Scientist: What is the starting design, and how does it sit on its target, a C-GCAxxG-C-C family protein from Eubacteriales?

Target: MSVHGDEAHRLFYSGYNCAQSVACAFAGDLGLPVETVAQMISGFGAGVGRLREVCGCISGMTFVYGFLRGYGTPDDPQAKTATYAAIQTLADTFRQRSGSIVCKELLGLDTVEITPQSEARTPEYYEKRPCPELVRYAADILEEYLREVPSCNSKAL

Starting nanobody: QVQLQESGGGLVQPGGSLRLSCAASGRILPDAKMSWFRQAPGKEREFVAVAVLGTDITFYADSVQGRFTVSRDDAKNTVYLQMNSLKPEDTAVYYCAIRQFGRNFKPKEYWGQGTQVTVSA

Colleague: It has no reliably predicted position. All structures and binding changes here are computed rather than measured. Numbering runs sequentially along each chain, without an antibody scheme.

Scientist: What does F59W do in the nanobody's CDR2 loop?

Colleague: F59 has no assignable contacts, and predicted affinity stays about level. The mutant's placement is still uncertain, so F59 stays.

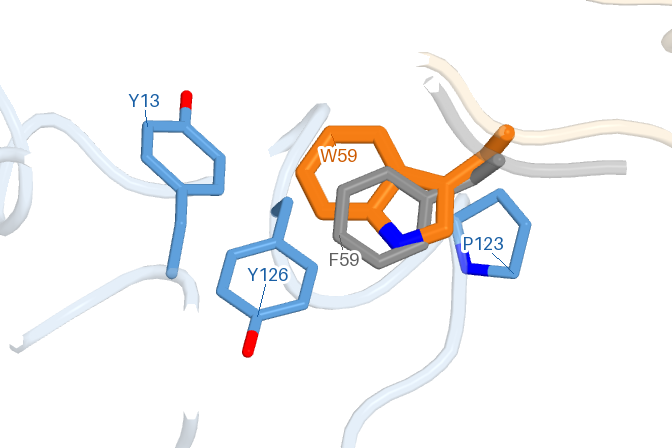
F59W, with the old side chain gray, the new one orange, and target Y13, P123 and Y126 blue. Each close-up shows one of several predicted models, with close polar atoms joined by dashes; the discussion ignores those that don't recur across predictions.

Scientist: And K33R, in CDR1?

Colleague: K33 likewise has no clear partners. The change is predicted to improve binding, giving the best design so far. R33 forms a salt bridge with target E133 and hydrogen bonds to Y13 and the backbone of Y126 and R129. Arginine's broad charged tip probably links more partners than lysine's can.

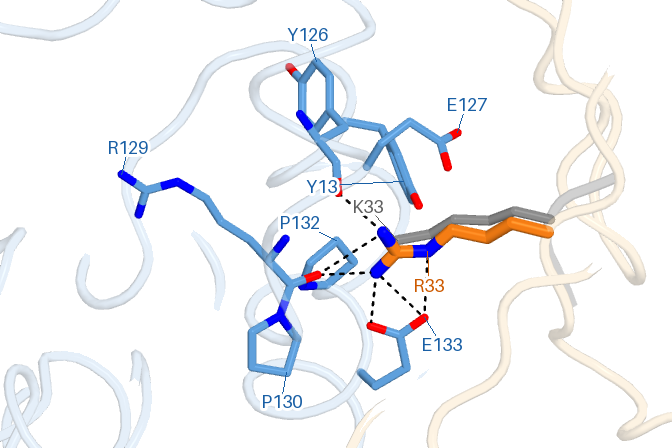
K33R beside target Y13, Y126, R129 and E133.

Scientist: Building on that, what about D31G?

Colleague: D31, in CDR1, rests against target M1, near negatively charged E133. Predicted affinity rises, and the change is kept. Glycine only grazes target H9 and E133, so the benefit likely comes from removing repulsion. Binder R33 and R103 also gain packing against target E127 and R97, respectively.

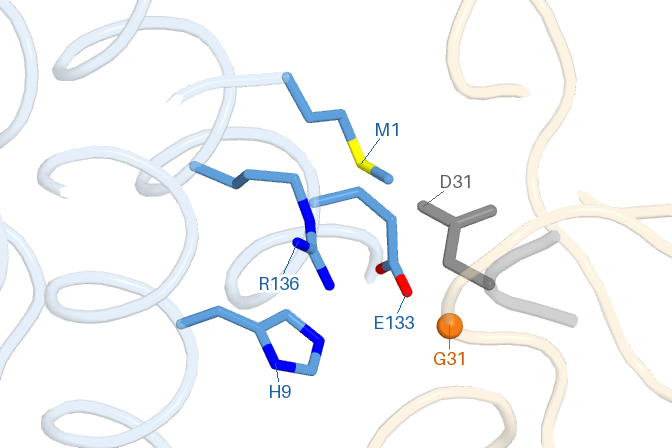
D31G with target M1, H9, E133 and R136.

Scientist: How does G31A+G102L fare?

Colleague: G31 has those light contacts, while G102, in CDR3, brushes target R97. The pair is predicted to diminish binding, so both glycines stay. Alanine skims target H9, E133 and R136, and leucine finds no stable partner. Either loop may need glycine's backbone freedom, but the contacts don't settle it.

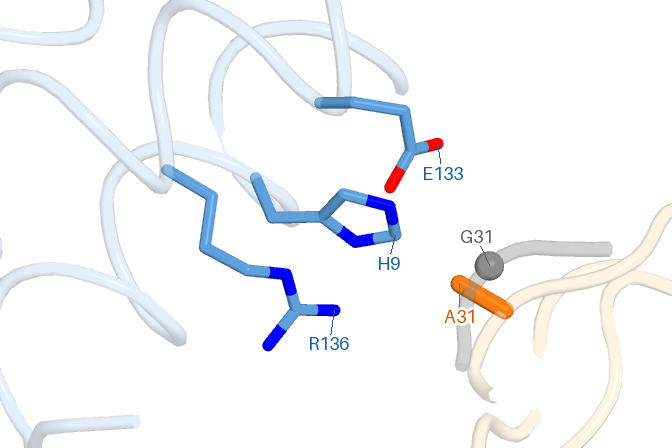
G31A near target H9, E133 and R136.

Scientist: What happens with F105G?

Colleague: F105, in CDR3, nestles against the target's helical residues R97, S98, E133, L134 and Y137. Predicted affinity falls sharply, and the mutant has no dependable placement. That suggests the ring anchors the interface, and it stays.

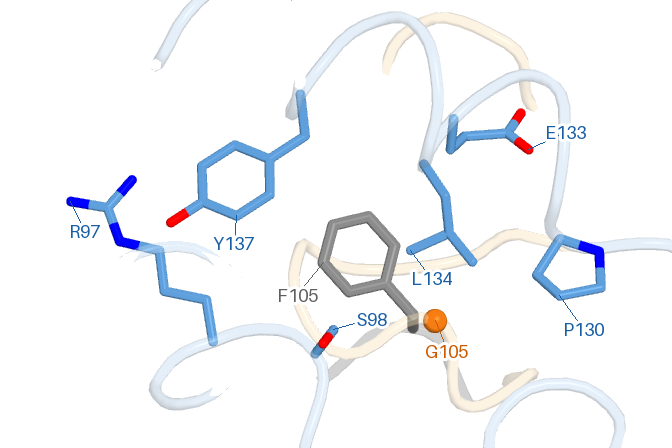
F105G with target R97, S98, E133, L134 and Y137.

Scientist: And P30S, back in CDR1?

Colleague: P30 leans on target M1. The change is predicted to boost binding and carries forward. Serine only brushes target M1 and R136, and binder R33 loses its packing against target E127, so the contacts don't explain the gain.

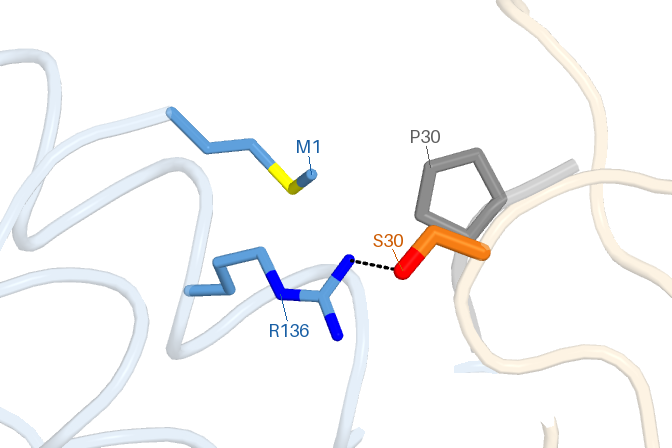
P30S beside target M1 and R136.

Scientist: What about F59Y+G102Y?

Colleague: F59 lies against target Y13, P123 and Y126, while G102 grazes R97. This mutant is predicted to impair binding severely and is dropped. Y59 keeps its packing and adds a hydrogen bond to target Y13's backbone, but Y102 makes no lasting contact. Bulk at 102 may disturb CDR3, though neither change is isolated.

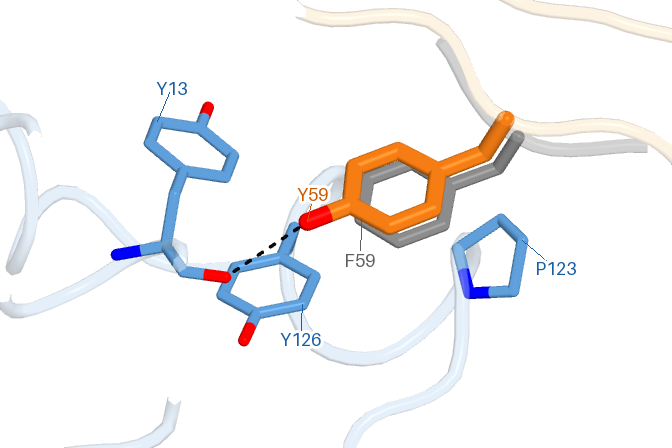
F59Y with target Y13, P123 and Y126.

Scientist: What does F105N do?

Colleague: It replaces the ring against target L134, Y137 and their neighbors, and predicted affinity falls steeply. Asparagine hydrogen bonds to target S98's backbone and touches S98 and P130, but no longer reaches L134 or Y137. A polar bond apparently cannot replace that hydrophobic packing, so F105 stays.

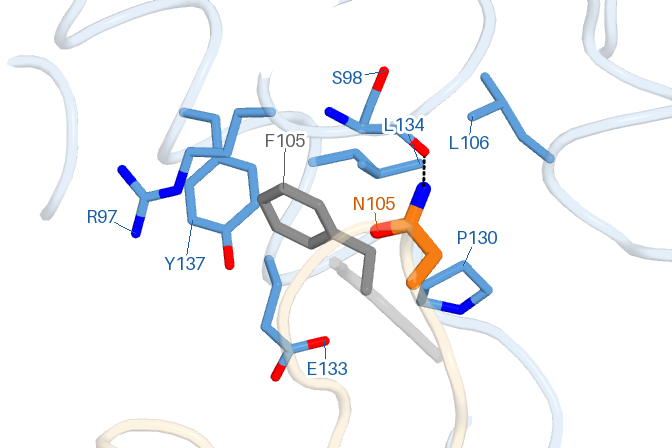
F105N among target S98, P130, L134 and Y137.

Scientist: And F105Y, at that same helical patch?

Colleague: It is predicted to diminish binding and is set aside. Tyrosine keeps phenylalanine's partners, adds target P130 and hydrogen bonds to R97. However, binder F101 loses its packing on target E133, and binder R103 its backbone bond to R97. Accommodating the hydroxyl may shift the loop.

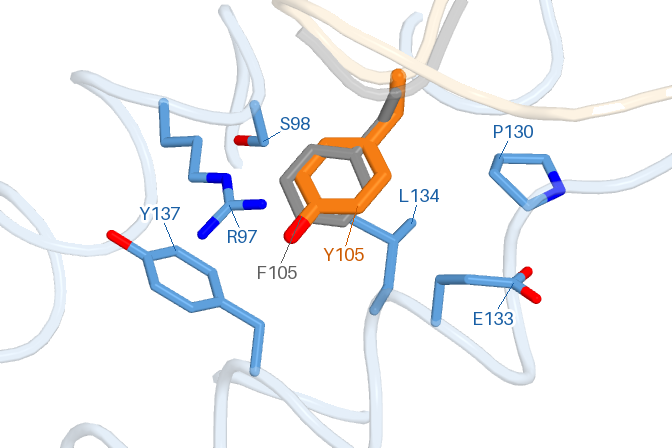
F105Y among target R97, P130, E133 and Y137.

Scientist: How about F105R there?

Colleague: Predicted affinity falls a long way, leaving no trustworthy placement. A positive charge probably suits neither the target's hydrophobic L134 nor its positive R97. F105 remains.

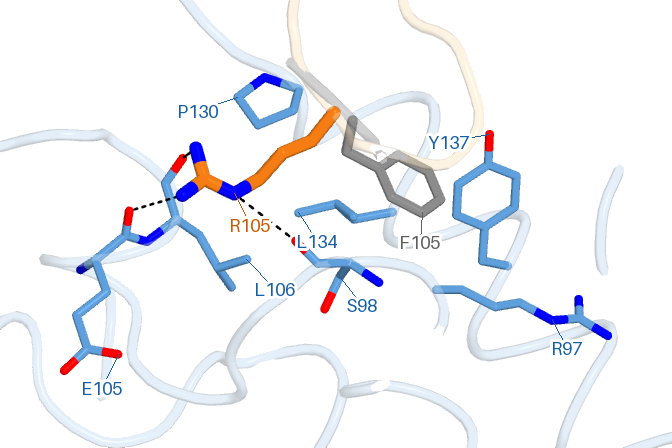
F105R with target R97, S98, L134 and Y137.

Scientist: What comes of S30Y+F101Y?

Colleague: S30 lightly meets target M1 and R136, and F101, in CDR3, sits against target R129, P130 and E133. The pair is predicted to improve binding, becoming the best design so far. Y30 presses against target M1, H9 and R136. Y101 retains its packing and hydrogen bonds to the backbone of target E127 and R129. Either change could be responsible.

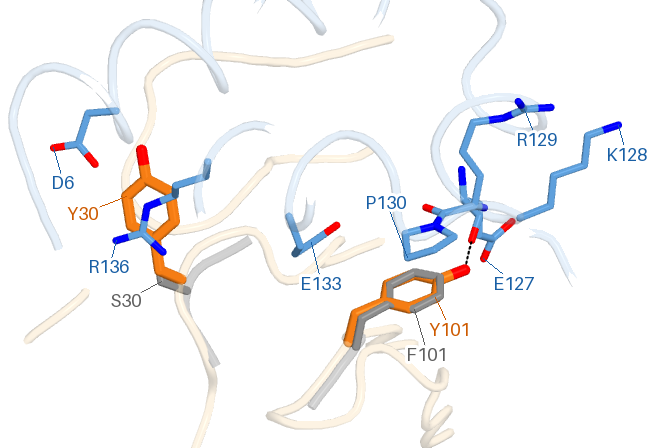
S30Y+F101Y with target D6, E127, R129, E133 and R136.

Scientist: And Y30D+N104P+F105L?

Colleague: Y30 and F105 have the packing already described, and N104, in CDR3, skims target R97 and S98. The mutant is predicted to impair binding greatly and is discarded. It cannot be placed reliably. Losing either ring, adding charge or constraining the loop with proline could each contribute.

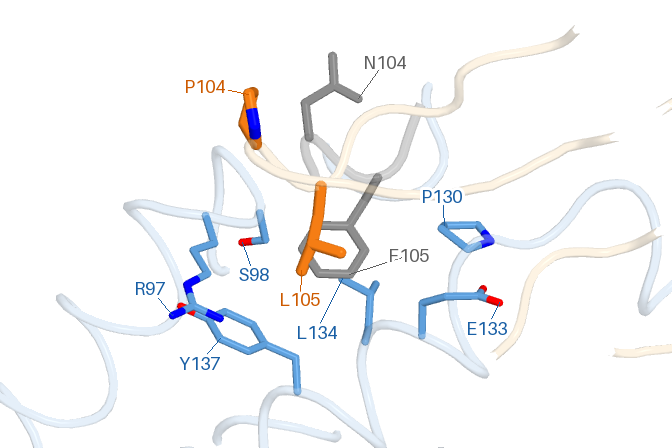
N104P+F105L near target R97, S98, L134 and Y137.

Scientist: What about T55V+F105W?

Colleague: T55, in CDR2, just reaches target H9, while F105 occupies its helical patch. Predicted affinity falls markedly, so neither change is kept. Yet valine packs against H9, and tryptophan keeps the patch, adding target P130 and a hydrogen bond to S98. Binder R103 loses its packing on target R97, perhaps through crowding, but the contacts give no clear explanation.

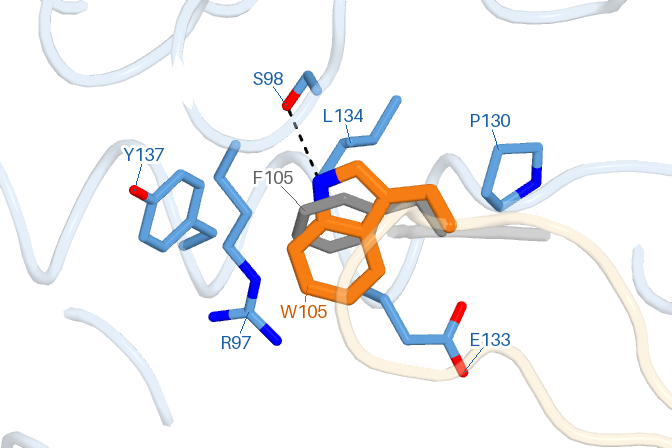
F105W among target R97, S98, P130 and Y137.

Scientist: How does I57V fare?

Colleague: I57, in CDR2, rests on target Y13. Predicted binding is essentially unchanged, so isoleucine stays. Valine makes the same contact, suggesting the extra carbon contributes little.

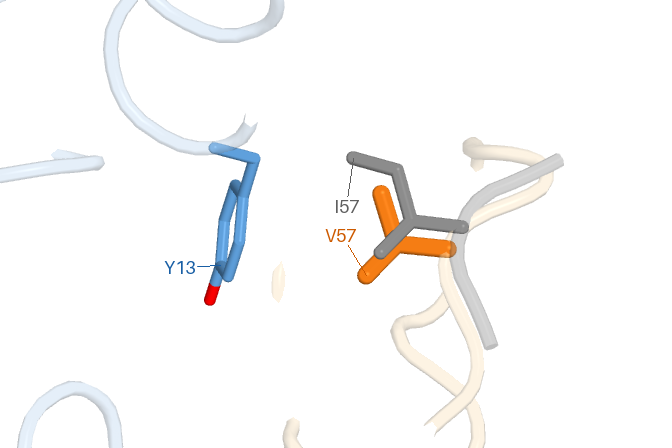
I57V beside target Y13.

Scientist: And Y101N+G102T?

Colleague: Y101 bonds to the backbone of target E127 and R129 and covers R129, P130 and E133, while G102 grazes R97. The pair is predicted to diminish binding substantially and is dropped. Asparagine keeps the R129 bond and P130 contact and bonds to E133, but packs less widely. Threonine has no steady partner. Binder R99 and E109 gain salt bridges to target E127 and K128, respectively, which seemingly cannot offset losing the ring, the glycine or both.

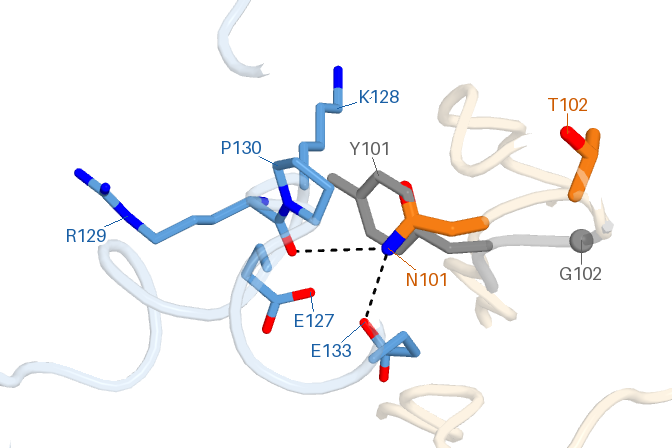
Y101N+G102T with target E127, K128, R129, P130 and E133.

Scientist: What does I57W+R99K+Y101F do?

Colleague: I57 touches target Y13, and Y101 sits as before. R99, in CDR3, lies against target E127 and bonds to its backbone. Predicted affinity rises, and the changes are kept. W57 spreads across target Y13, T122, P123 and Y126. K99 preserves arginine's contacts, while F101 keeps the packing without the hydrogen bonds. Binder V50 and T55 gain packing as F59 loses target Y13 and Y126. Broader CDR2 coverage is a plausible reason, but no change can be credited alone.

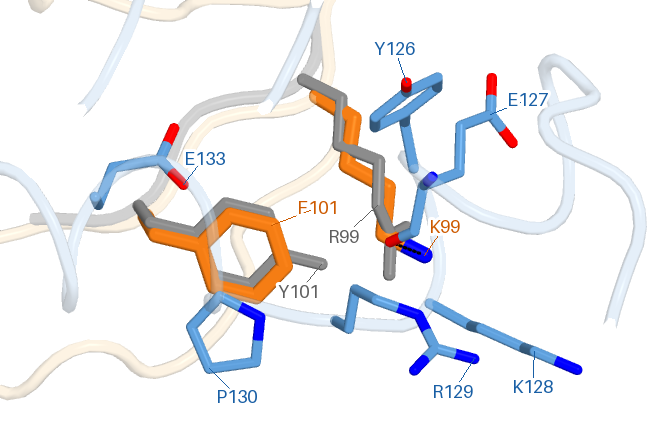
R99K+Y101F with target E127, R129, P130 and E133.

Scientist: Which design is best overall?

Colleague: That one, with predicted binding far better than the start's. Its net changes are P30Y+D31G+K33R+I57W+R99K, and its interface is confidently modelled.

Final design: QVQLQESGGGLVQPGGSLRLSCAASGRILYGARMSWFRQAPGKEREFVAVAVLGTDWTFYADSVQGRFTVSRDDAKNTVYLQMNSLKPEDTAVYYCAIKQFGRNFKPKEYWGQGTQVTVSA

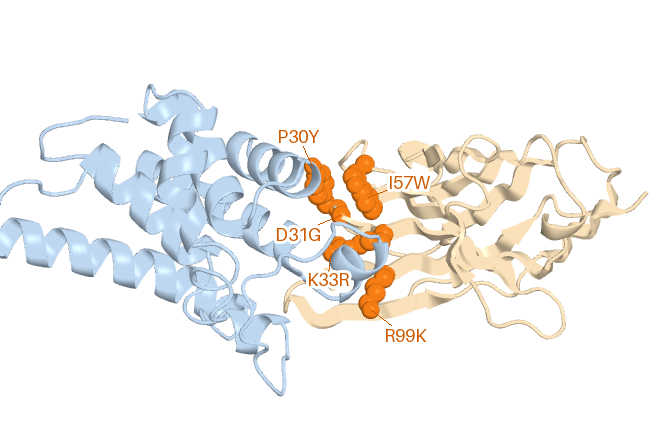
The final complex, with the target pale blue, the binder pale orange and side chains that differ from the start as orange spheres.

Scientist: So what does this target want from a binder?

Colleague: The predictions favor arginine at binder position 33, pairing with target E133 and nearby backbone, and phenylalanine at 105, against the helical patch around target L134 and Y137. From combined changes, they also favor aromatic rings at 30, by target D6, H9 and R136; at 57, over target Y13, P123 and Y126; and at 101, on target R129, P130 and E133.

They favor glycine over aspartate at 31 and argue against replacing F105, even with tyrosine. Keeping G102 looks prudent, although its replacements always come with other changes. Extra hydrogen bonds or salt bridges do not guarantee better predicted binding, especially when existing packing is lost.